Substitutions in a nanobody against a DUF4258 domain-containing protein

The target is a bacterial DUF4258 domain-containing protein.

Target sequence: MEARDKPIRFTQHARLRLARGTTVEEVITCIRVAPWKPTTRGRWECLLEVSFEGFWNGRRYNRKQVRPIFVEEADAIVVITVYVYFLPKGGLKEENHAHHL

Starting nanobody, numbered sequentially along the chain: EVQLVESGGGLVQAGGSLRLSCAASGFTFTSHMFDWYRQAPGKQRVVVASILSSGSAYYSNSVKGRFTISRDNAKNTVYLQMNSLKPEDTAVYYCAAAPVSLTGSIYYSYWGQGTQVTVSS

Structure prediction before any mutation:
């Protein structure tokens, strides 16, 4: 998979989304190690669950999932946006759209 | 001058173990995450393990449970412990470094020159 060693660029929108719950290294790691799943319009996504210990909106969470949405260009991978999900212990998933701006 | 120098490759029988090292210099080690990539003959280069600045490690499905990535911030060195080696692990292994913060749009800085691992059956 040639795309996995291409440089990764972040759109301005994607960079803003990093500040709301994830980091550059988490997004890059997801793109590098996790399976790519096609989405509409020629885009890709991947998912990485990372360790997290803390509070979000007053609730304790110990799991976080990072889901970048990206395109593959000839010379780069371009991250369009990133979704971040916080999960409580026990596996129930909360989709956190208010934190995706 | 920035350098990443891999070492520890060699010839090993299936089921054996090797430990690769990646000595880093010329940049702030603790401000970077590190990856191990491998490239088998005729194949594309793929990531096998990542280690974040926090020390958290992630693995491709092909090496989970067999390989362990680690970092020693005091020695500016990243390691890949490879256990239960299979002939399919035969490849050139590369160390790569990326900064943990992004100030521009393009993002990758440094690659080592690689070390050969050959696993005989």
């Amino acid at each position: 998979m040639e795309a996995r060693d291409k440089p990764i660029r972040f759109t301005q929108h994607a960079r803003l989304r990093l500040a709301r719950g994830t980091t550059v290294e988490e997004v890059i790691t997801c793109i590098r190690v996790a399976p790519w799943k096609p989405t509409t319009r020629g885009r890709w996504e991947c998912l990485l669950e990372v360790s997290f210990e803390g509070f979000w909106n007053g609730r304790r969470y110990n799991r976080k999932q990072v889901r970048p949405i990206f395109v593959e260009e000839a010379d780069a991978i371009v991250v369009i946006t990133v979704y971040v999900y916080f999960l409580p212990k026990g596996g129930l998933k909360e989709e956190n759209h208010a934190h995706h701006l | 001058e920035v350098q990443l120098v891999e070492s520890g490759g060699g010839l090993v029988q299936a089921g054996g173990s090797l430990r690769l090292s990646c000595a880093a210099s010329g940049f702030t080690f603790t401000s970077h995450m590190f990856d191990w990539y491998r490239q088998a003959p005729g194949k594309q280069r793929v990531v096998v393990a990542s280690i974040l600045s926090s020390g958290s490690a992630y693995y491709s499905n092909s090496v989970k449970g067999r390989f362990t990535i680690s970092r020693d911030n005091a020695k500016n060195t990243v390691y890949l412990q490879m256990n239960s080696l299979k002939p399919e692990d035969t490849a050139v292994y590369y160390c790569a470094a990326a900064p943990v913060s992004l100030t521009g749009s393009i993002y990758y800085s440094y690659w080592g020159q690689g070390t050969q691992v050959t696993v005989s059956s």

All structures and outcomes here are computational predictions, assessed at the binding interface rather than measured.

Trial 1 makes the substitution S105E in the nanobody's CDR3 loop, where the serine rests against target R9. Predicted affinity is about the same, and the starting design stays. The glutamate only grazes target I8 and R15, so its charge probably finds no useful partner.

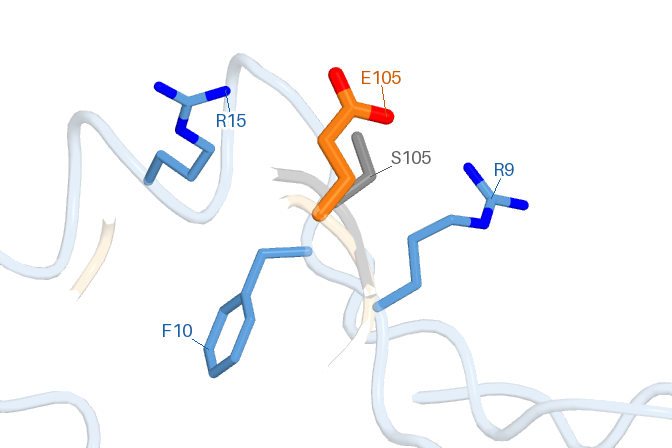
S105E near target R9, F10 and R15, with the old side chain gray, the new one orange and target residues blue. Here and below, any dashes link polar atoms that lie close in one sampled model; a bond that most other predictions lack is treated as absent in the text.

Trial 2 pairs M33Y in CDR1 with V100Y in CDR3. Both original residues touch target E25, and the methionine also reaches target I28. The variant greatly underperforms in silico and has no reliable binding pose. The rings may crowd the target's helix, though neither can be blamed separately.

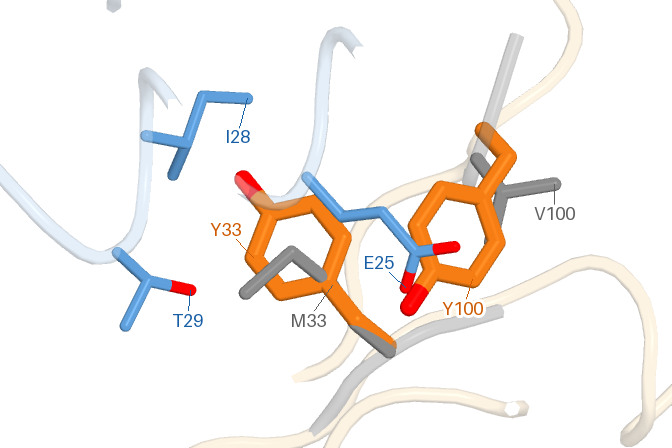
M33Y and V100Y laid onto the earlier design's pose, with target E25, I28 and T29.

Trial 3 tries S53I in CDR2, replacing a serine that hydrogen bonds to target E25 through both backbone and side chain. Predicted affinity decreases. The model cannot place this variant with confidence, but losing the hydroxyl is a plausible cause.

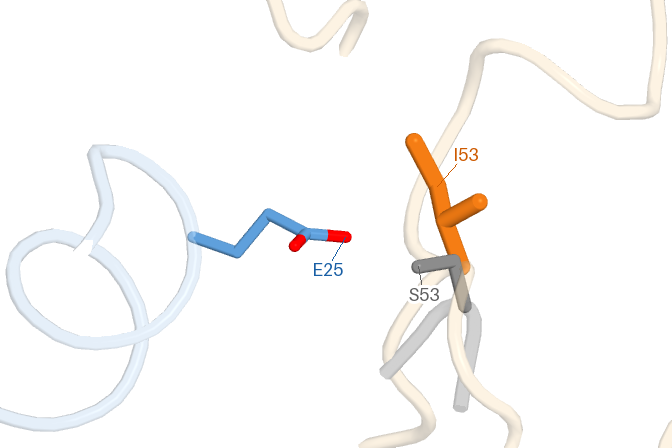
S53I beside target E25.

In trial 4, I106E replaces a CDR3 isoleucine lying against target R9. By the model, the variant is about as likely to bind, and it is not kept. The glutamate holds that contact and adds a salt bridge, while binder S105 loses its contact with the same arginine. Gain and loss may cancel.

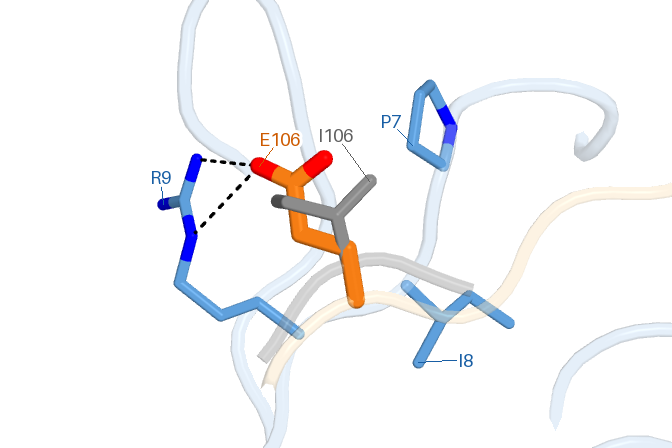
I106E with target P7, I8 and R9.

Trial 5 introduces S50Y in CDR2, where the serine only brushes target T29 and V33. Predicted affinity holds steady, so the serine stays. The tyrosine hydrogen bonds to target T29 and leans on target R32, but the nanobody shifts. Binder Y37 loses its hydrogen bond to the target R4 backbone and binder R45 its salt bridge with target D5, perhaps offsetting the gains.

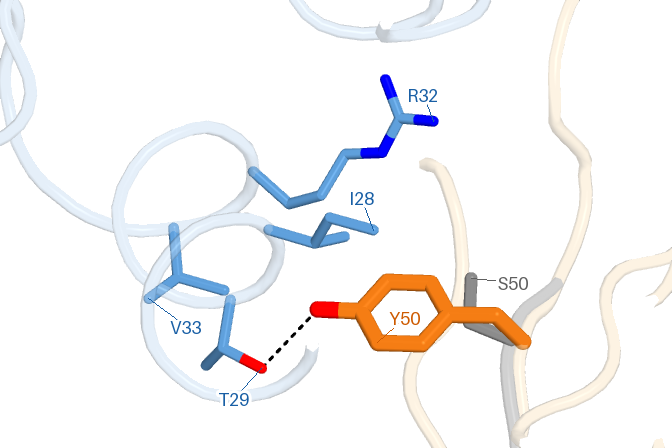
S50Y with target I28, T29, R32 and V33, the old binder laid onto the new pose.

Trial 6 makes Y107K in CDR3. The tyrosine sits against target V24 and I28, and its backbone hydrogen bonds to that of target I8. Predicted affinity decreases sharply. No dependable pose emerges, but a charged lysine is probably a poor replacement for a ring covering hydrophobic side chains.

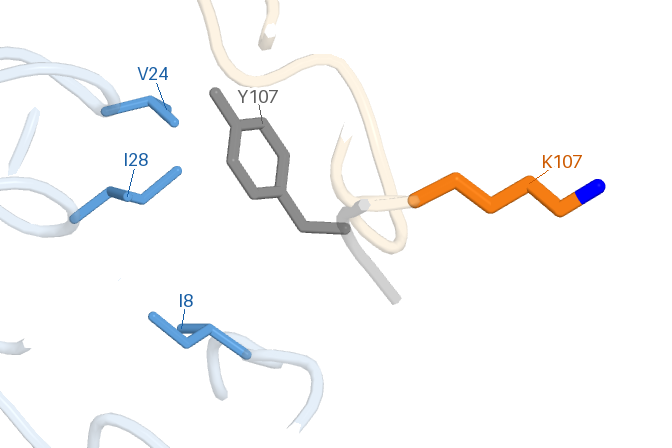
Y107K with target I8, V24 and I28.

Trial 7 combines L102W and Y108W in CDR3. The leucine touches target F10 and R15, while the tyrosine contacts target P7 and R32 and hydrogen bonds to the latter. The pair underperforms in silico, and its placement is uncertain. Tryptophan may be too bulky at either site or both.

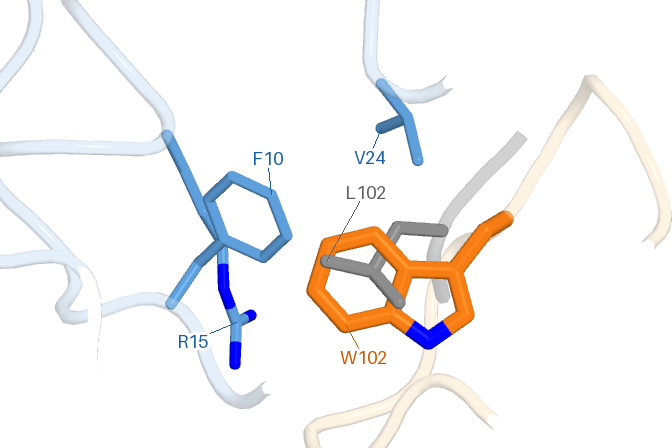
L102W with target F10, R15 and V24.

Trial 8, S53Y, returns to the serine that hydrogen bonds to target E25. This variant is less likely to bind, by the model, and has no trustworthy pose. Tyrosine has a hydroxyl too, but probably holds it too far from the backbone to do the same job.

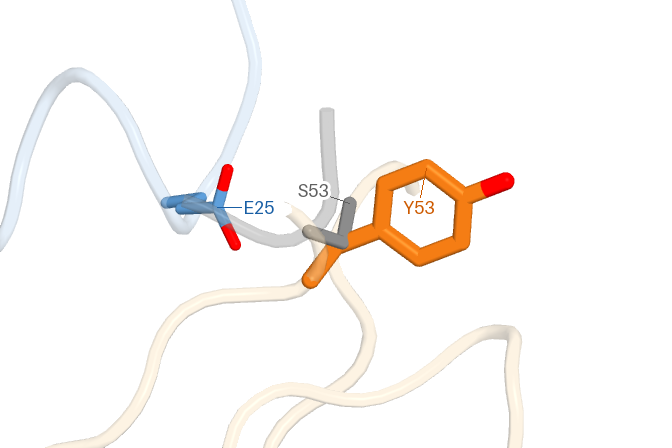
S53Y beside target E25.

Trial 9 tries Y58I in CDR2, where the ring lies across target T29, L48 and V50. The variant performs about equally in silico and is set aside. Isoleucine still reaches target T29 and L48, which may be enough, although the contact with target V50 and some others elsewhere drop away.

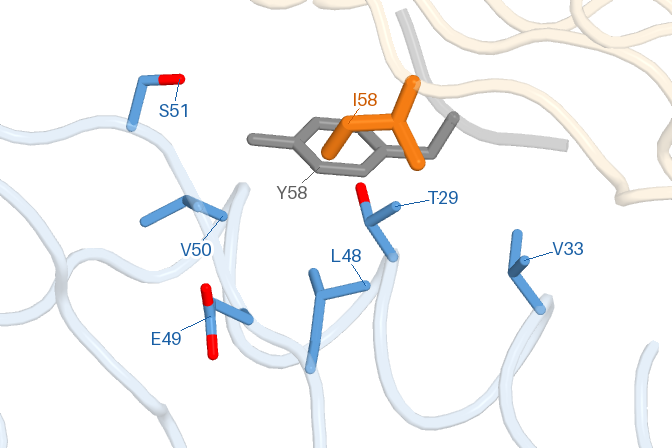
Y58I with target residues including T29, L48 and V50.

In trial 10, M33Q replaces the methionine resting on target E25 and I28. The model rates it far less likely to bind and finds no convincing pose. Glutamine is similar in length, but may put a polar amide where the helix favors nonpolar contact.

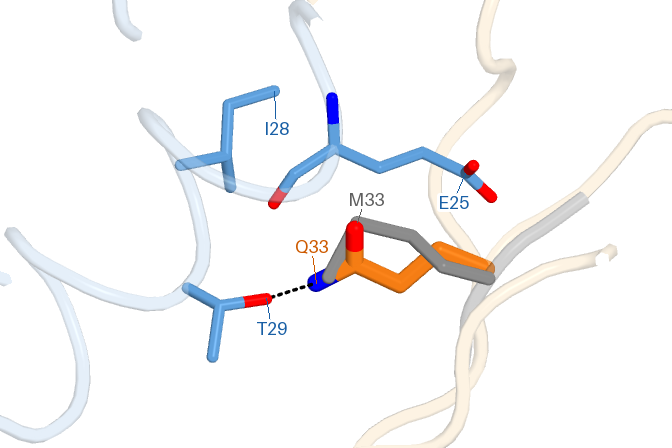
M33Q with target E25, I28 and T29.

Trial 11 makes M33R, changing the same methionine against target E25 and I28. Predicted affinity increases, and this becomes the best design so far. Arginine keeps both contacts and also touches and hydrogen bonds to target T29. Its hydrocarbon stem probably stands in for methionine while carrying the polar group farther out than glutamine can. The negative charge of target E25 may help, though no salt bridge appears.

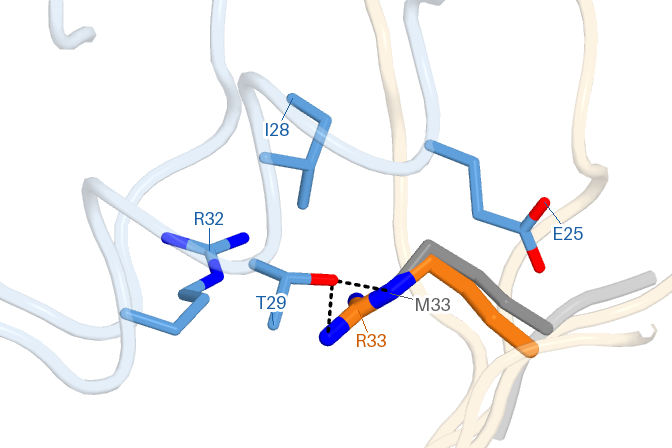
M33R with target E25, I28, T29 and R32.

With M33R carried forward, trial 12 adds S50R at the serine that skims target T29 and V33. It underperforms in silico by a wide margin, leaving no reliable pose. Tyrosine was tolerated here earlier, so charge is a likelier cause than size alone: the new arginine may be repelled by target R32 or binder R33.

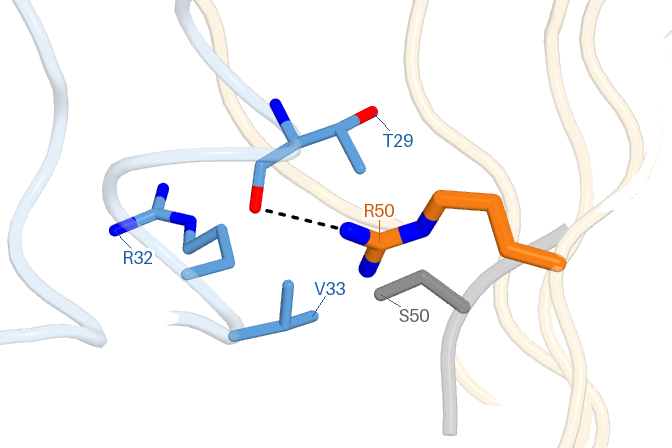
S50R with target T29, R32 and V33.

Trial 13 tests L52F in CDR2, where the leucine now nestles against target E25 and T29. Predicted affinity decreases steeply. The complex is too uncertain to show new contacts, but a larger, flat ring may not fit where the branched leucine does.

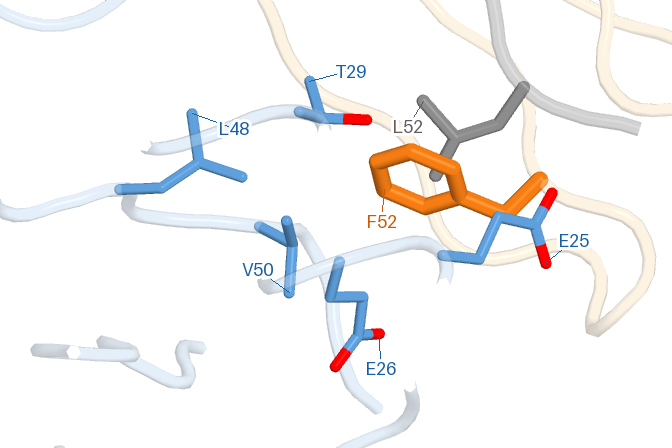
L52F with target residues including E25, E26 and T29.

Trial 14 makes S53K, again at the serine hydrogen bonded to target E25. By the model, the variant is much less likely to bind, and its position is unresolved. Lysine complements glutamate in charge, but is probably too long to reproduce the serine's close hydrogen bond.

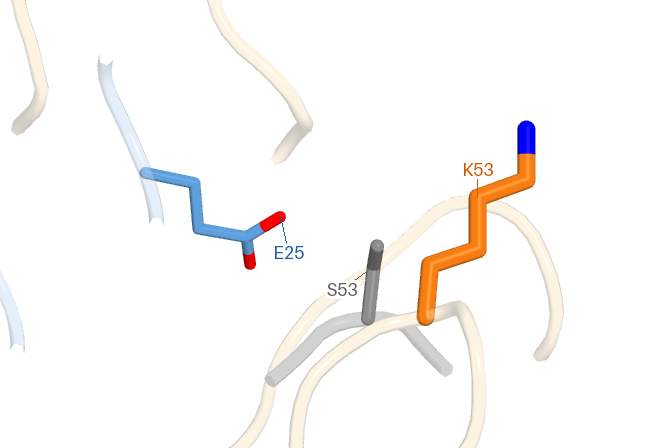
S53K beside target E25.

In trial 15, V100H replaces the CDR3 valine touching target E25. The variant heavily underperforms the best design so far in silico and cannot be placed reliably. A polar ring may be a poor fit for a space that suits a compact, nonpolar side chain.

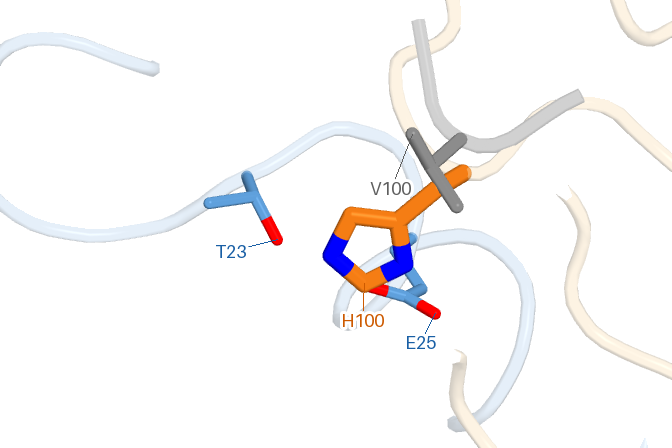
V100H laid onto the earlier design's pose, with target T23 and E25.

Trial 16 combines S53T with T103D. The serine hydrogen bonds to target E25, while the CDR3 threonine has no consistent target contact. Predicted affinity increases, and both substitutions join M33R in the best design so far. Binder T53 keeps the hydrogen bonds and adds packing against target E25, plausibly because it offers a methyl group while holding its hydroxyl near the backbone. Binder D103 has no steady partner either, but nearby contacts change: binder Y107 trades packing on target I8 for target F10, which binder L102 releases. Neither substitution can take sole credit.

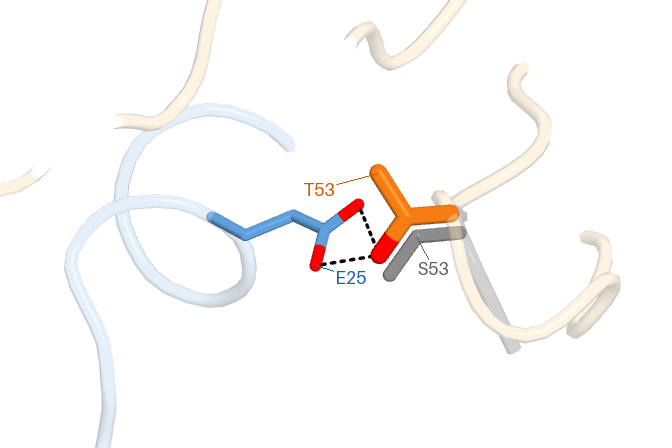
S53T beside target E25.

Trial 17 adds G104Q in CDR3, where the glycine backbone hydrogen bonds to target R15. The variant outperforms in silico and becomes the best design so far. Glutamine keeps that bond and adds no contact of its own. Binder Y107 regains its packing on target I8, while binder S105 loses a backbone hydrogen bond with target F10. These contacts do not clearly explain the gain.

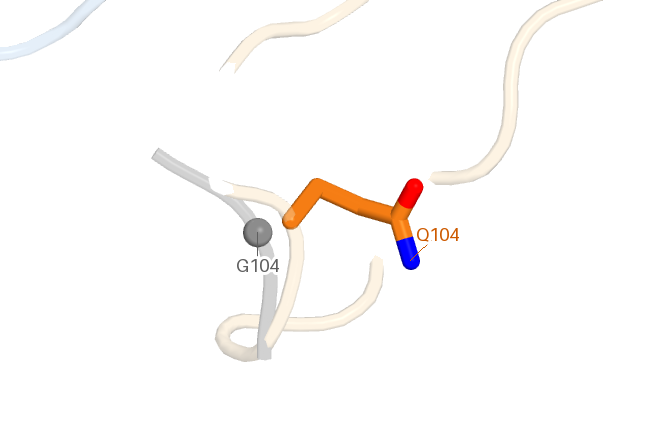
G104Q, with no target residue close enough to be drawn.

Trial 18 tries V100H on this updated design, where the valine still touches target E25. Predicted affinity again decreases greatly, and the valine stays. This time histidine is modelled against target E25, while binder I106 loses contact with target R9. The ring may disturb the loop, though so small a change in contacts hardly explains the drop.

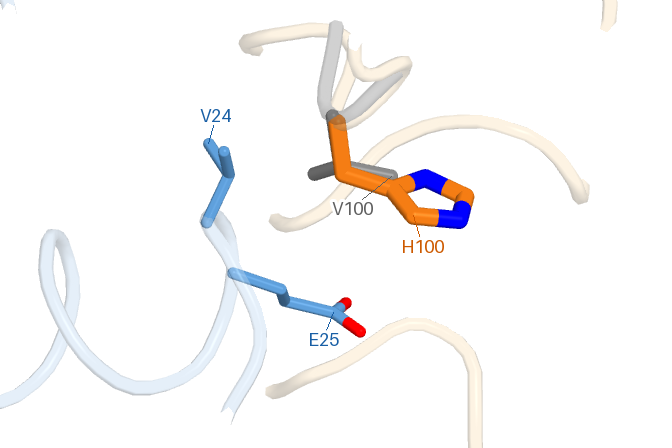
V100H with target V24 and E25.

The best design overall comes from trial 17 and carries M33R, S53T, T103D and G104Q. By the model, it is far more likely to bind than the starting nanobody, and its interface is predicted with confidence.

Final sequence: EVQLVESGGGLVQAGGSLRLSCAASGFTFTSHRFDWYRQAPGKQRVVVASILTSGSAYYSNSVKGRFTISRDNAKNTVYLQMNSLKPEDTAVYYCAAAPVSLDQSIYYSYWGQGTQVTVSS

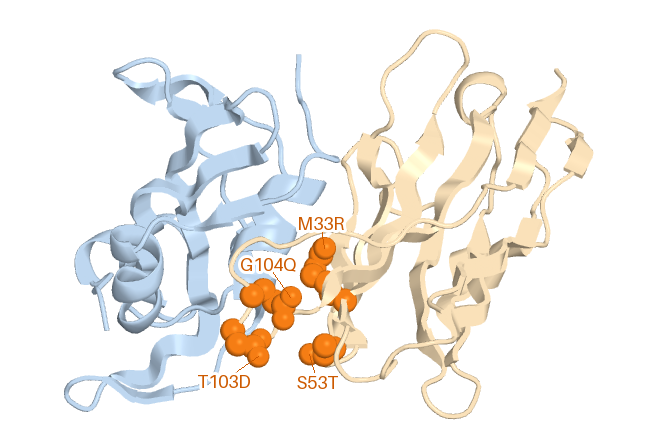
The whole final complex, with the target pale blue, the binder pale orange and side chains that differ from the start as orange spheres.

The predictions favor a close fit against the target helix bearing E25, I28 and T29. On the binder, that means arginine at 33, with a long stem and a hydrogen-bonding tip, a short hydroxyl side chain at 53, and the compact aliphatic L52 and V100. Binder Y107 supplies a ring to cover target F10, V24 and I28, and pairs its backbone with target I8. The backbones of binder L102 and Q104 hold target R15, with glutamine favored over glycine for unclear reasons. The binder's framework residues Y37, R45 and W111 gather around target D5, though none was varied.

The predictions weigh against rings at binder positions 52 and 100, large or hydroxyl-free side chains at 53, glutamine at 33, lysine at 107, arginine at 50 alongside R33, and tryptophans at 102 and 108 together. Binder positions 58, 105 and 106 tolerate the substitutions tried without benefit. Across this surface, matching the shape appears to matter more than simply placing an opposite charge nearby.